The target is a DHH family phosphoesterase from Lactobacillales, possibly a single domain of it.

Target sequence: MTIYSTIIEKIREYDTIIIHRHQRPDPDAVGSQVGLQKLLQKNFPEKTIKVTGFNEPNLAWMAEMDQVSDQDYQGALVIVTDTANTARVDDDRYTQGDFLIKID

Starting nanobody, numbered sequentially along the chain: QVQLQESGGGLVQAGGSLRLSCKASGIILSTHQNTWYRQAPGKERELVALINSKGTTLTVDSVKGRFTISRDNVQNTVYLEMNNLKPEDTAVYYCNALDIDLFEDYWGQGTQVTVSS

Computed backbone of the complex, before any changes:
């Protein structure tokens, strides 16, 4: 069962979804973050699905993070992909959204 | 000292009901995001229901319409009302409180729910 199927009803409630991960991500963390973005974009092409965080130079070959404005958080669903343990969430604006879901 | 103490689990026949409670001390639950998770034998722990500090809730599709999360701010307690229980709901249920600003959480020890056919 994918995380998508677990929270689908909450996802449907929002036009904008912003996905965070922990600071200093490894390739699996970036892969999970961007993989979820691509899955949601494919299934909800009308929604705005953005990924945020510091662009680690040695992971740029995988993906670059989106340009996310402060206004994007108004009325947004924030998803934090928790593939790491206790590191801080990258981009502290994760507290600014309408609703937050932590996904492992 | 932060403590989350779950109660209300037990053995129930399919179709029955239980109410789980999670009483907190050392934190104020209404300023945290409160989540019930469950873990069945041999399975990964999964989110069941969530209530944020604003009172907005999420209930996962597999239990939607059957389970309801709520919070009593005076008693500093979060609840999970479980109705029409099924054998697949058998699991240890864990209470979690997340401080959004620090992104730090606390866990209870868990309470066993067993649903017999």

None of these binders has been made or tested; all structures and binding effects are predictions.

Does the mutation L98I damage predicted binding? It does, severely. The binder's L98, in CDR3, only grazes the target's L100, yet with isoleucine there the model cannot place the binder with confidence. So faint a contact does not explain the loss, though branching next to the backbone may disturb the loop. The starting sequence remains the working design.

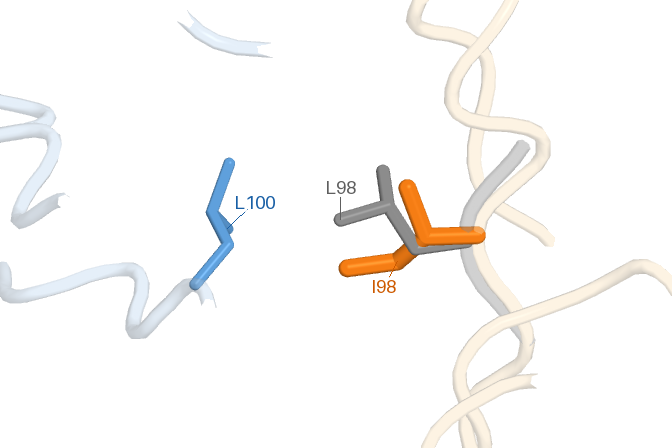
L98I overlaid on the earlier pose near target L100, with the old side chain gray, the new one orange and target residues blue. In every panel, a dashed line is a polar contact in that particular model; some don't hold up in repeat predictions, and the text doesn't count them.

Is L50I a predicted improvement or a regression? An improvement, and it joins the working design. Both side chains at this CDR2 position rest against the target's F99, while the binder's D61 gains a backbone hydrogen bond with target T6. Isoleucine may seat the binder better while keeping a hydrophobic partner for the ring.

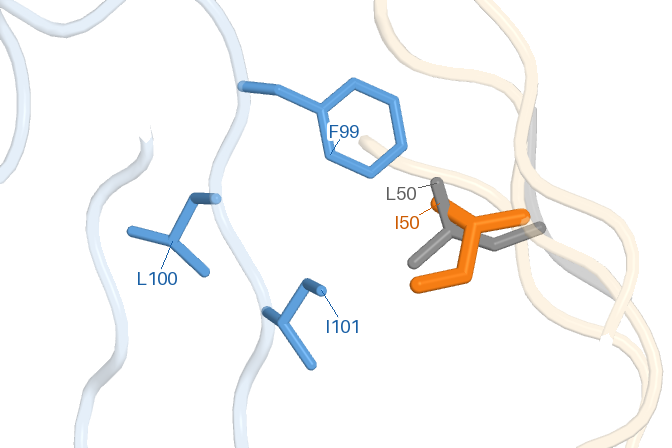
L50I with target F99, L100 and I101.

Is it true that a variant with Q33I, N52I, D101Q and F103V should bind about as well as the working design? No, it is predicted to bind far worse, with no reliable pose. Isoleucine cannot reproduce the hydrogen bond from binder Q33 to the target's L100 backbone, and valine is much smaller than F103, which lies against target V80, D82, V89, Y94 and K102. Either could matter, but this step isolates neither.

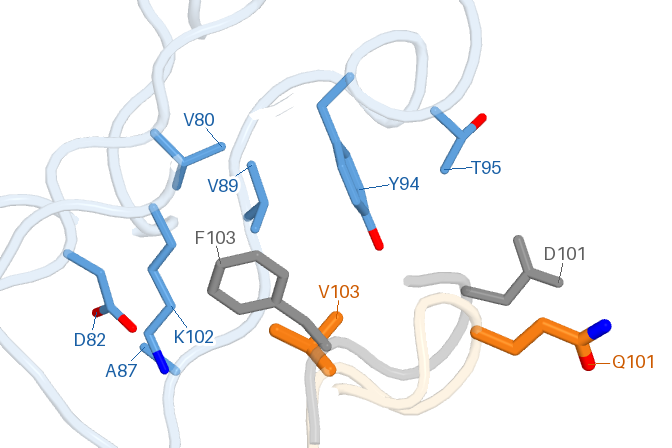
F103V and D101Q overlaid on the earlier pose near target V80, V89, Y94 and K102.

Should D101K bind more or less tightly? About equally, by prediction, so it is not kept. This CDR3 residue hydrogen-bonds to the target's Y94 through its backbone both before and after, which probably explains why reversing its charge matters so little.

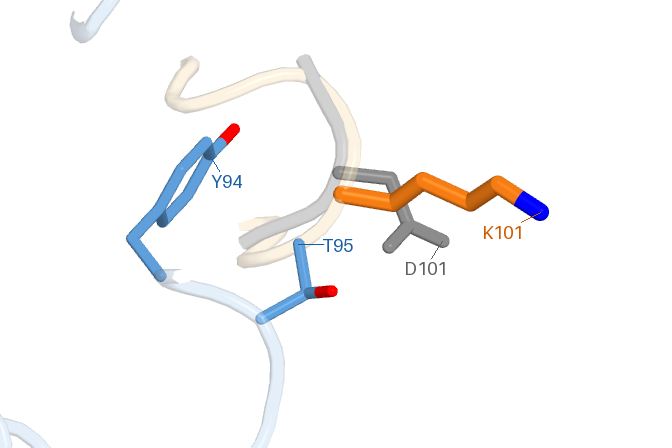
D101K with target Y94 and T95.

How does the combination of I50Y, L58Y, L98V and F103W stack up against the working design? Far behind in predicted binding, and without a trustworthy pose. The binder's I50 and L58 both touch target F99, with L58 also reaching I7, K10 and I101, so two tyrosines may crowd that surface. L98V also repeats the branching of L98I. The blame cannot be assigned to one mutation.

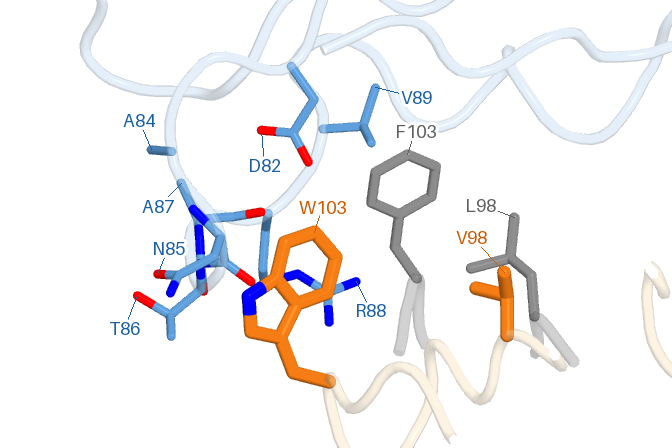
F103W and L98V overlaid on the earlier pose near target D82, A87, R88 and V89.

Are I50L, T56K, L58R and F103L together positive, negative or neutral for predicted affinity? Strongly negative. The binder's K56 forms a salt bridge with target D98, and R58 pairs with E13 and D98 but gives up leucine's contacts with I7, K10, F99 and I101. Binder L103 no longer lies against target Y94. The pose shifts, and the binder's T57, V60 and D61 lose their hold on the target's first helix. The new charge pairs apparently cannot repay these losses.

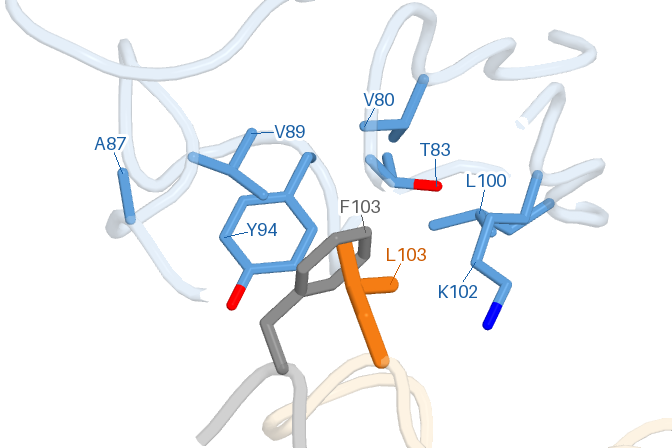
F103L with target V80, V89, Y94, L100 and K102.

Does H32Y harm predicted binding? No, it stays about the same, and the working design keeps histidine. Neither side chain at this CDR1 position makes lasting contact with the target.

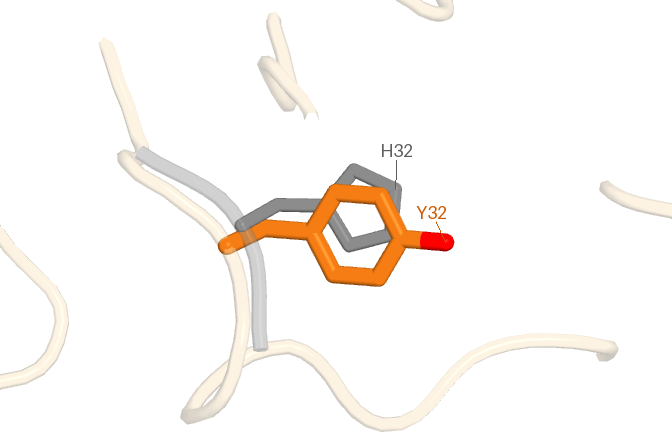
H32Y, with no target residue near enough to draw.

Is T56K alone a predicted gain or a setback? A gain, and it is carried forward. Threonine at this CDR2 position touches target F99; lysine keeps that contact and adds packing and a salt bridge with D98. Its long carbon chain and charged tip seem well suited to an aromatic residue beside an acidic one. The pose shifts too: binder K64 pairs with target E13, while L58 leaves I7 and I101, and T57 loses its backbone bond to K10. The earlier combination containing T56K evidently hid a useful mutation.

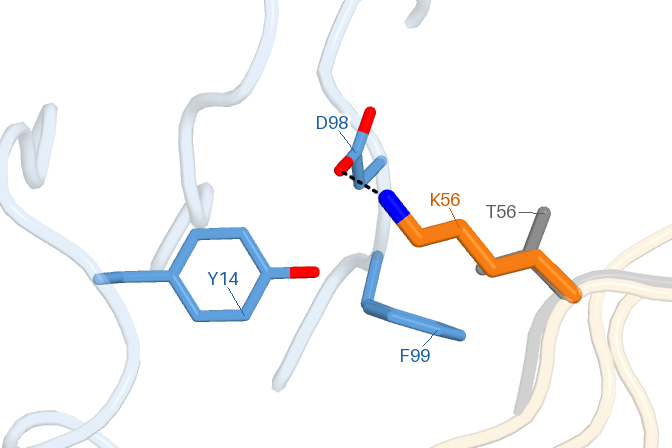
T56K with target Y14, D98 and F99, the old binder overlaid on the new pose.

Is it fair to expect I100L to bind about as well as the working design? Yes, the two are predicted to be level, and isoleucine stays. The CDR3 leucine keeps the backbone hydrogen bond to target Y94 and the contact with T95, and losing touch with the target's L100 has no evident cost.

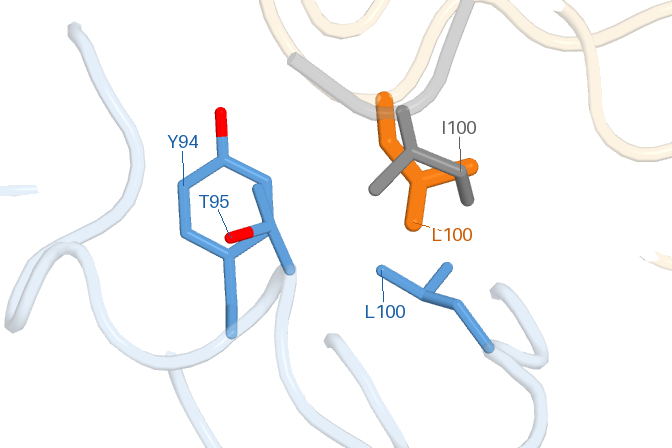
I100L with target Y94, T95 and L100.

Would Q33N, N52D, T57S and L98V together make binding tighter or weaker? Far weaker, the prediction says, and no dependable pose emerges. The swaps look conservative, but a shorter binder residue 33 may miss the target's L100 backbone. Binder N52 now hydrogen-bonds to the backbone of target D98, where aspartate would put like charges together. Position 98 of the binder is also branched again, so there are several suspects.

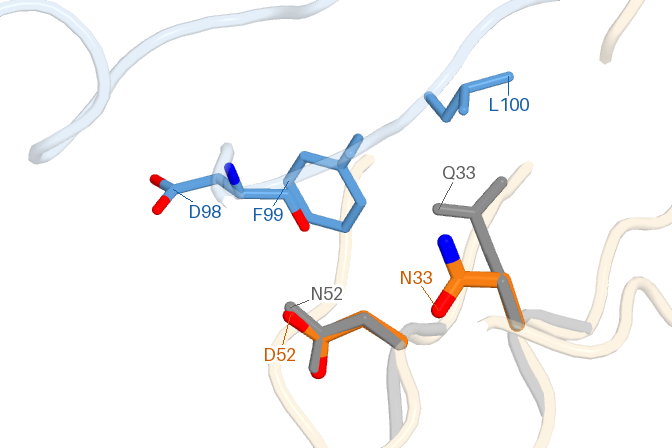
N52D and Q33N overlaid on the earlier pose near target D98, F99 and L100.

Where does a variant with L58D, L102E, F103H and D105K stand against the working design? Far behind in predicted binding, with its placement uncertain. The binder's L58 and F103 both cover largely hydrophobic surfaces, which polar replacements probably suit poorly. D105K also turns a salt bridge with the target's K102 into a likely repulsion.

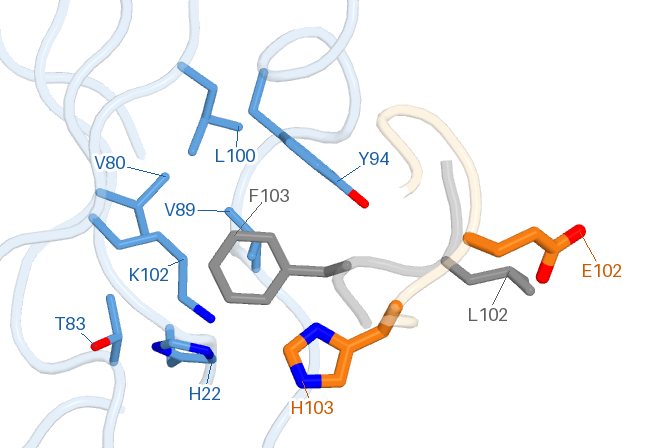
F103H and L102E overlaid on the earlier pose near target V80, V89, Y94 and K102.

How do Q33H, N52H, I100Y and L102Y rate together for predicted affinity? Strongly negative, and the model finds no convincing pose. Rings replace the two binder amides that bond to the target's backbone at L100 and D98, and another replaces the isoleucine beside target T95 and L100. Poor fit is plausible, though the individual effects are unknown.

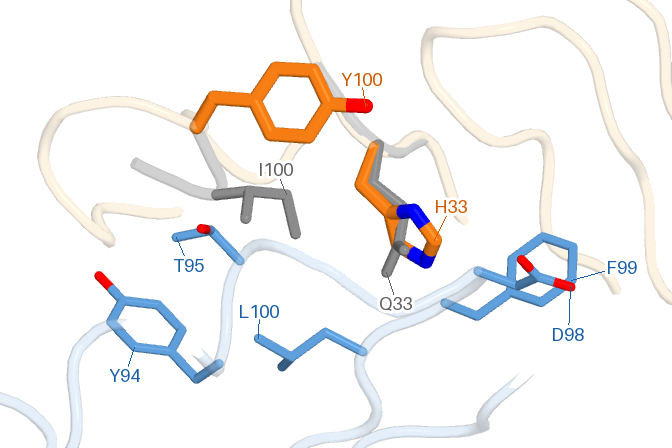
I100Y and Q33H overlaid on the earlier pose near target Y94, T95, D98, F99 and L100.

Do T31S, I50L, T57I and D99R hurt predicted binding? They do. Binder positions 31 and 99 stay clear of the target, 57 still only brushes target F99, and 50 still rests on it. Elsewhere, binder L58 trades target K10 for Y14, and I100 loses its backbone bond to Y94. Undoing the helpful L50I may contribute.

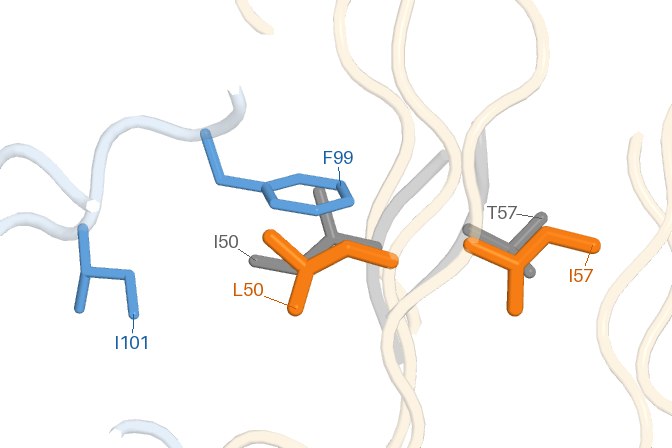
I50L and T57I with target F99 and I101.

Do D99L, I100L, L102S and F103W amount to a predicted advance or a retreat? An advance, and all four enter the working design. In CDR3, W103 covers the same target residues as phenylalanine did, V80, V89, Y94, L100 and K102, perhaps more fully. Binder L100 keeps the backbone bond to Y94, S102 skims R88 and Y94, and L99 makes no steady contact. As the pose shifts, binder I50 reaches target I101, L58 regains I7 and T57 bonds to K10 again, while the K64 bridge to E13 is lost. No single mutation can take the credit.

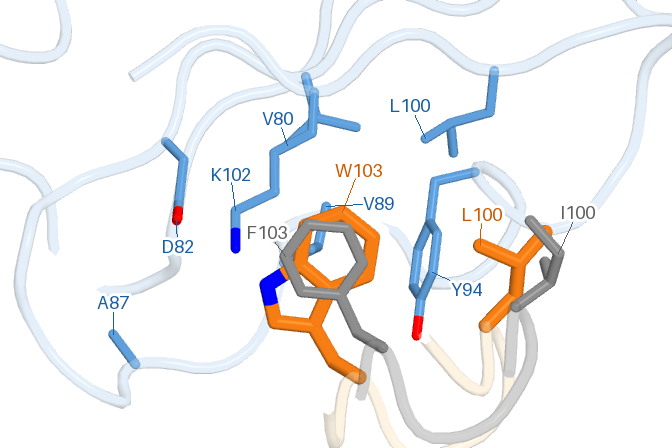
F103W and I100L with target V80, V89, Y94, L100 and K102.

True or false: N52S should leave binding about the same? False; predicted binding is far worse. Serine still touches the target's F99 but loses asparagine's hydrogen bond to the D98 backbone, probably because it is too short. Binder I50 also loses target I101, and D61 loses its bond to T6, suggesting that N52 helps position the whole binder.

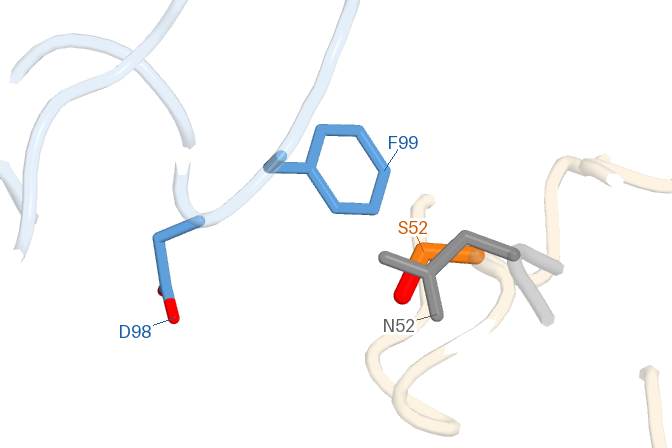
N52S with target D98 and F99.

Is the L100Y variant expected to bind more or less strongly? Less strongly, so leucine stays. The binder's tyrosine retains the backbone bond to target Y94 but no longer packs against the target's L100. I100L lost that contact without penalty, so the bulky ring itself may be the difficulty.

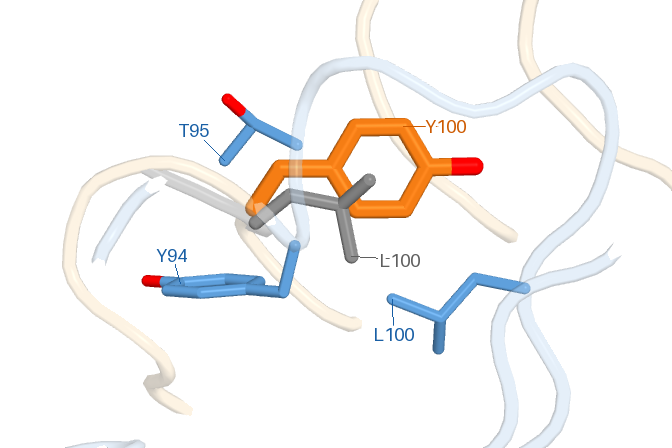
L100Y with target Y94, T95 and L100.

How does S102N compare with the working design? Roughly level in predicted binding, and it is not adopted. The binder's serine lightly touches target R88 and Y94, and asparagine only Y94, so little seems to depend on the choice.

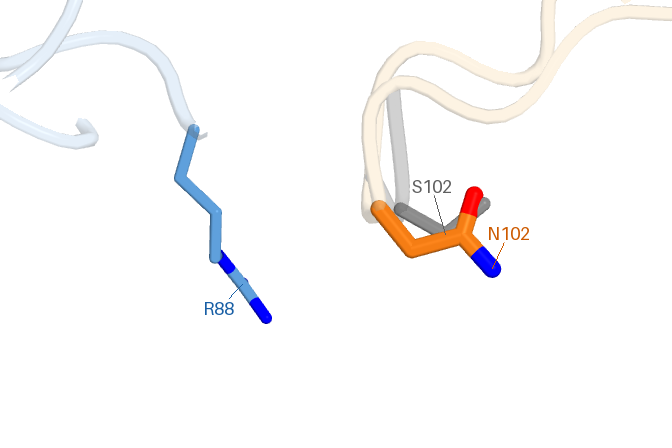
S102N with target R88.

What is the predicted effect of I50D, N52F, L100Y and S102F on affinity? Strongly negative, with no credible pose. Aspartate replaces the binder's hydrophobic contact with target F99 and I101, F52 cannot make the side-chain bond to D98, and L100Y is already unfavorable alone. Any of these could contribute.

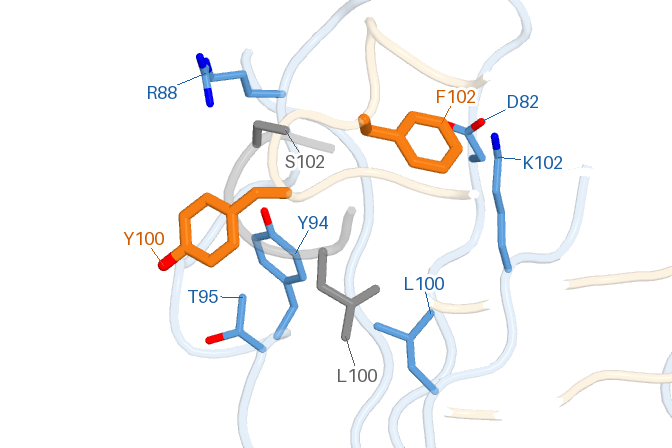
L100Y and S102F overlaid on the earlier pose near target R88, Y94, T95 and L100.

The best design overall carries L50I, T56K, D99L, I100L, L102S and F103W. It is predicted to bind far better than the start, with a confidently modelled interface.

Final sequence: QVQLQESGGGLVQAGGSLRLSCKASGIILSTHQNTWYRQAPGKERELVAIINSKGKTLTVDSVKGRFTISRDNVQNTVYLEMNNLKPEDTAVYYCNALLLDSWEDYWGQGTQVTVSS

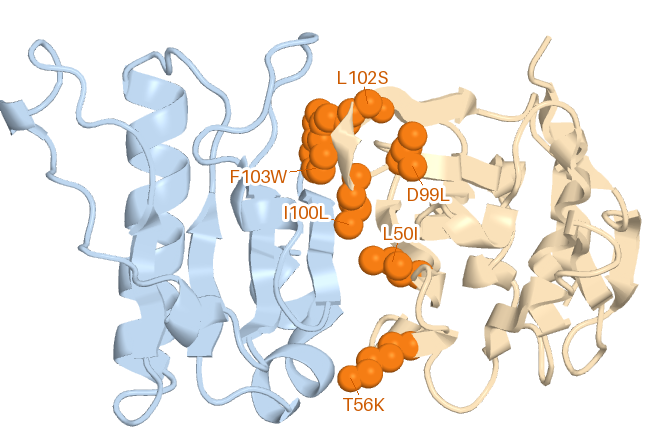
The final complex, with the target pale blue, the binder pale orange and side chains that differ from the start as orange spheres.

What does this target want from a binder? Around its F99 and I101, the predictions favor aliphatic side chains, isoleucine at binder position 50 and leucine at 58, with lysine at 56 to pair with target D98. They favor amides that reach the target's backbone, N52 most clearly and probably Q33. Binder T57, V60, D61 and K64 hold the target's first helix.

In CDR3, the favored pattern is leucine at 98, leucine or isoleucine at 100, a large aromatic at 103 against target V80, V89 and Y94, and aspartate at 105 opposite target K102. Binder positions 32, 101 and 102 tolerate the single swaps tried. The predictions argue against isoleucine at 98, serine at 52 and tyrosine at 100 and, less certainly because they come only in combinations, against charges at 50 or 58 and smaller residues at 103.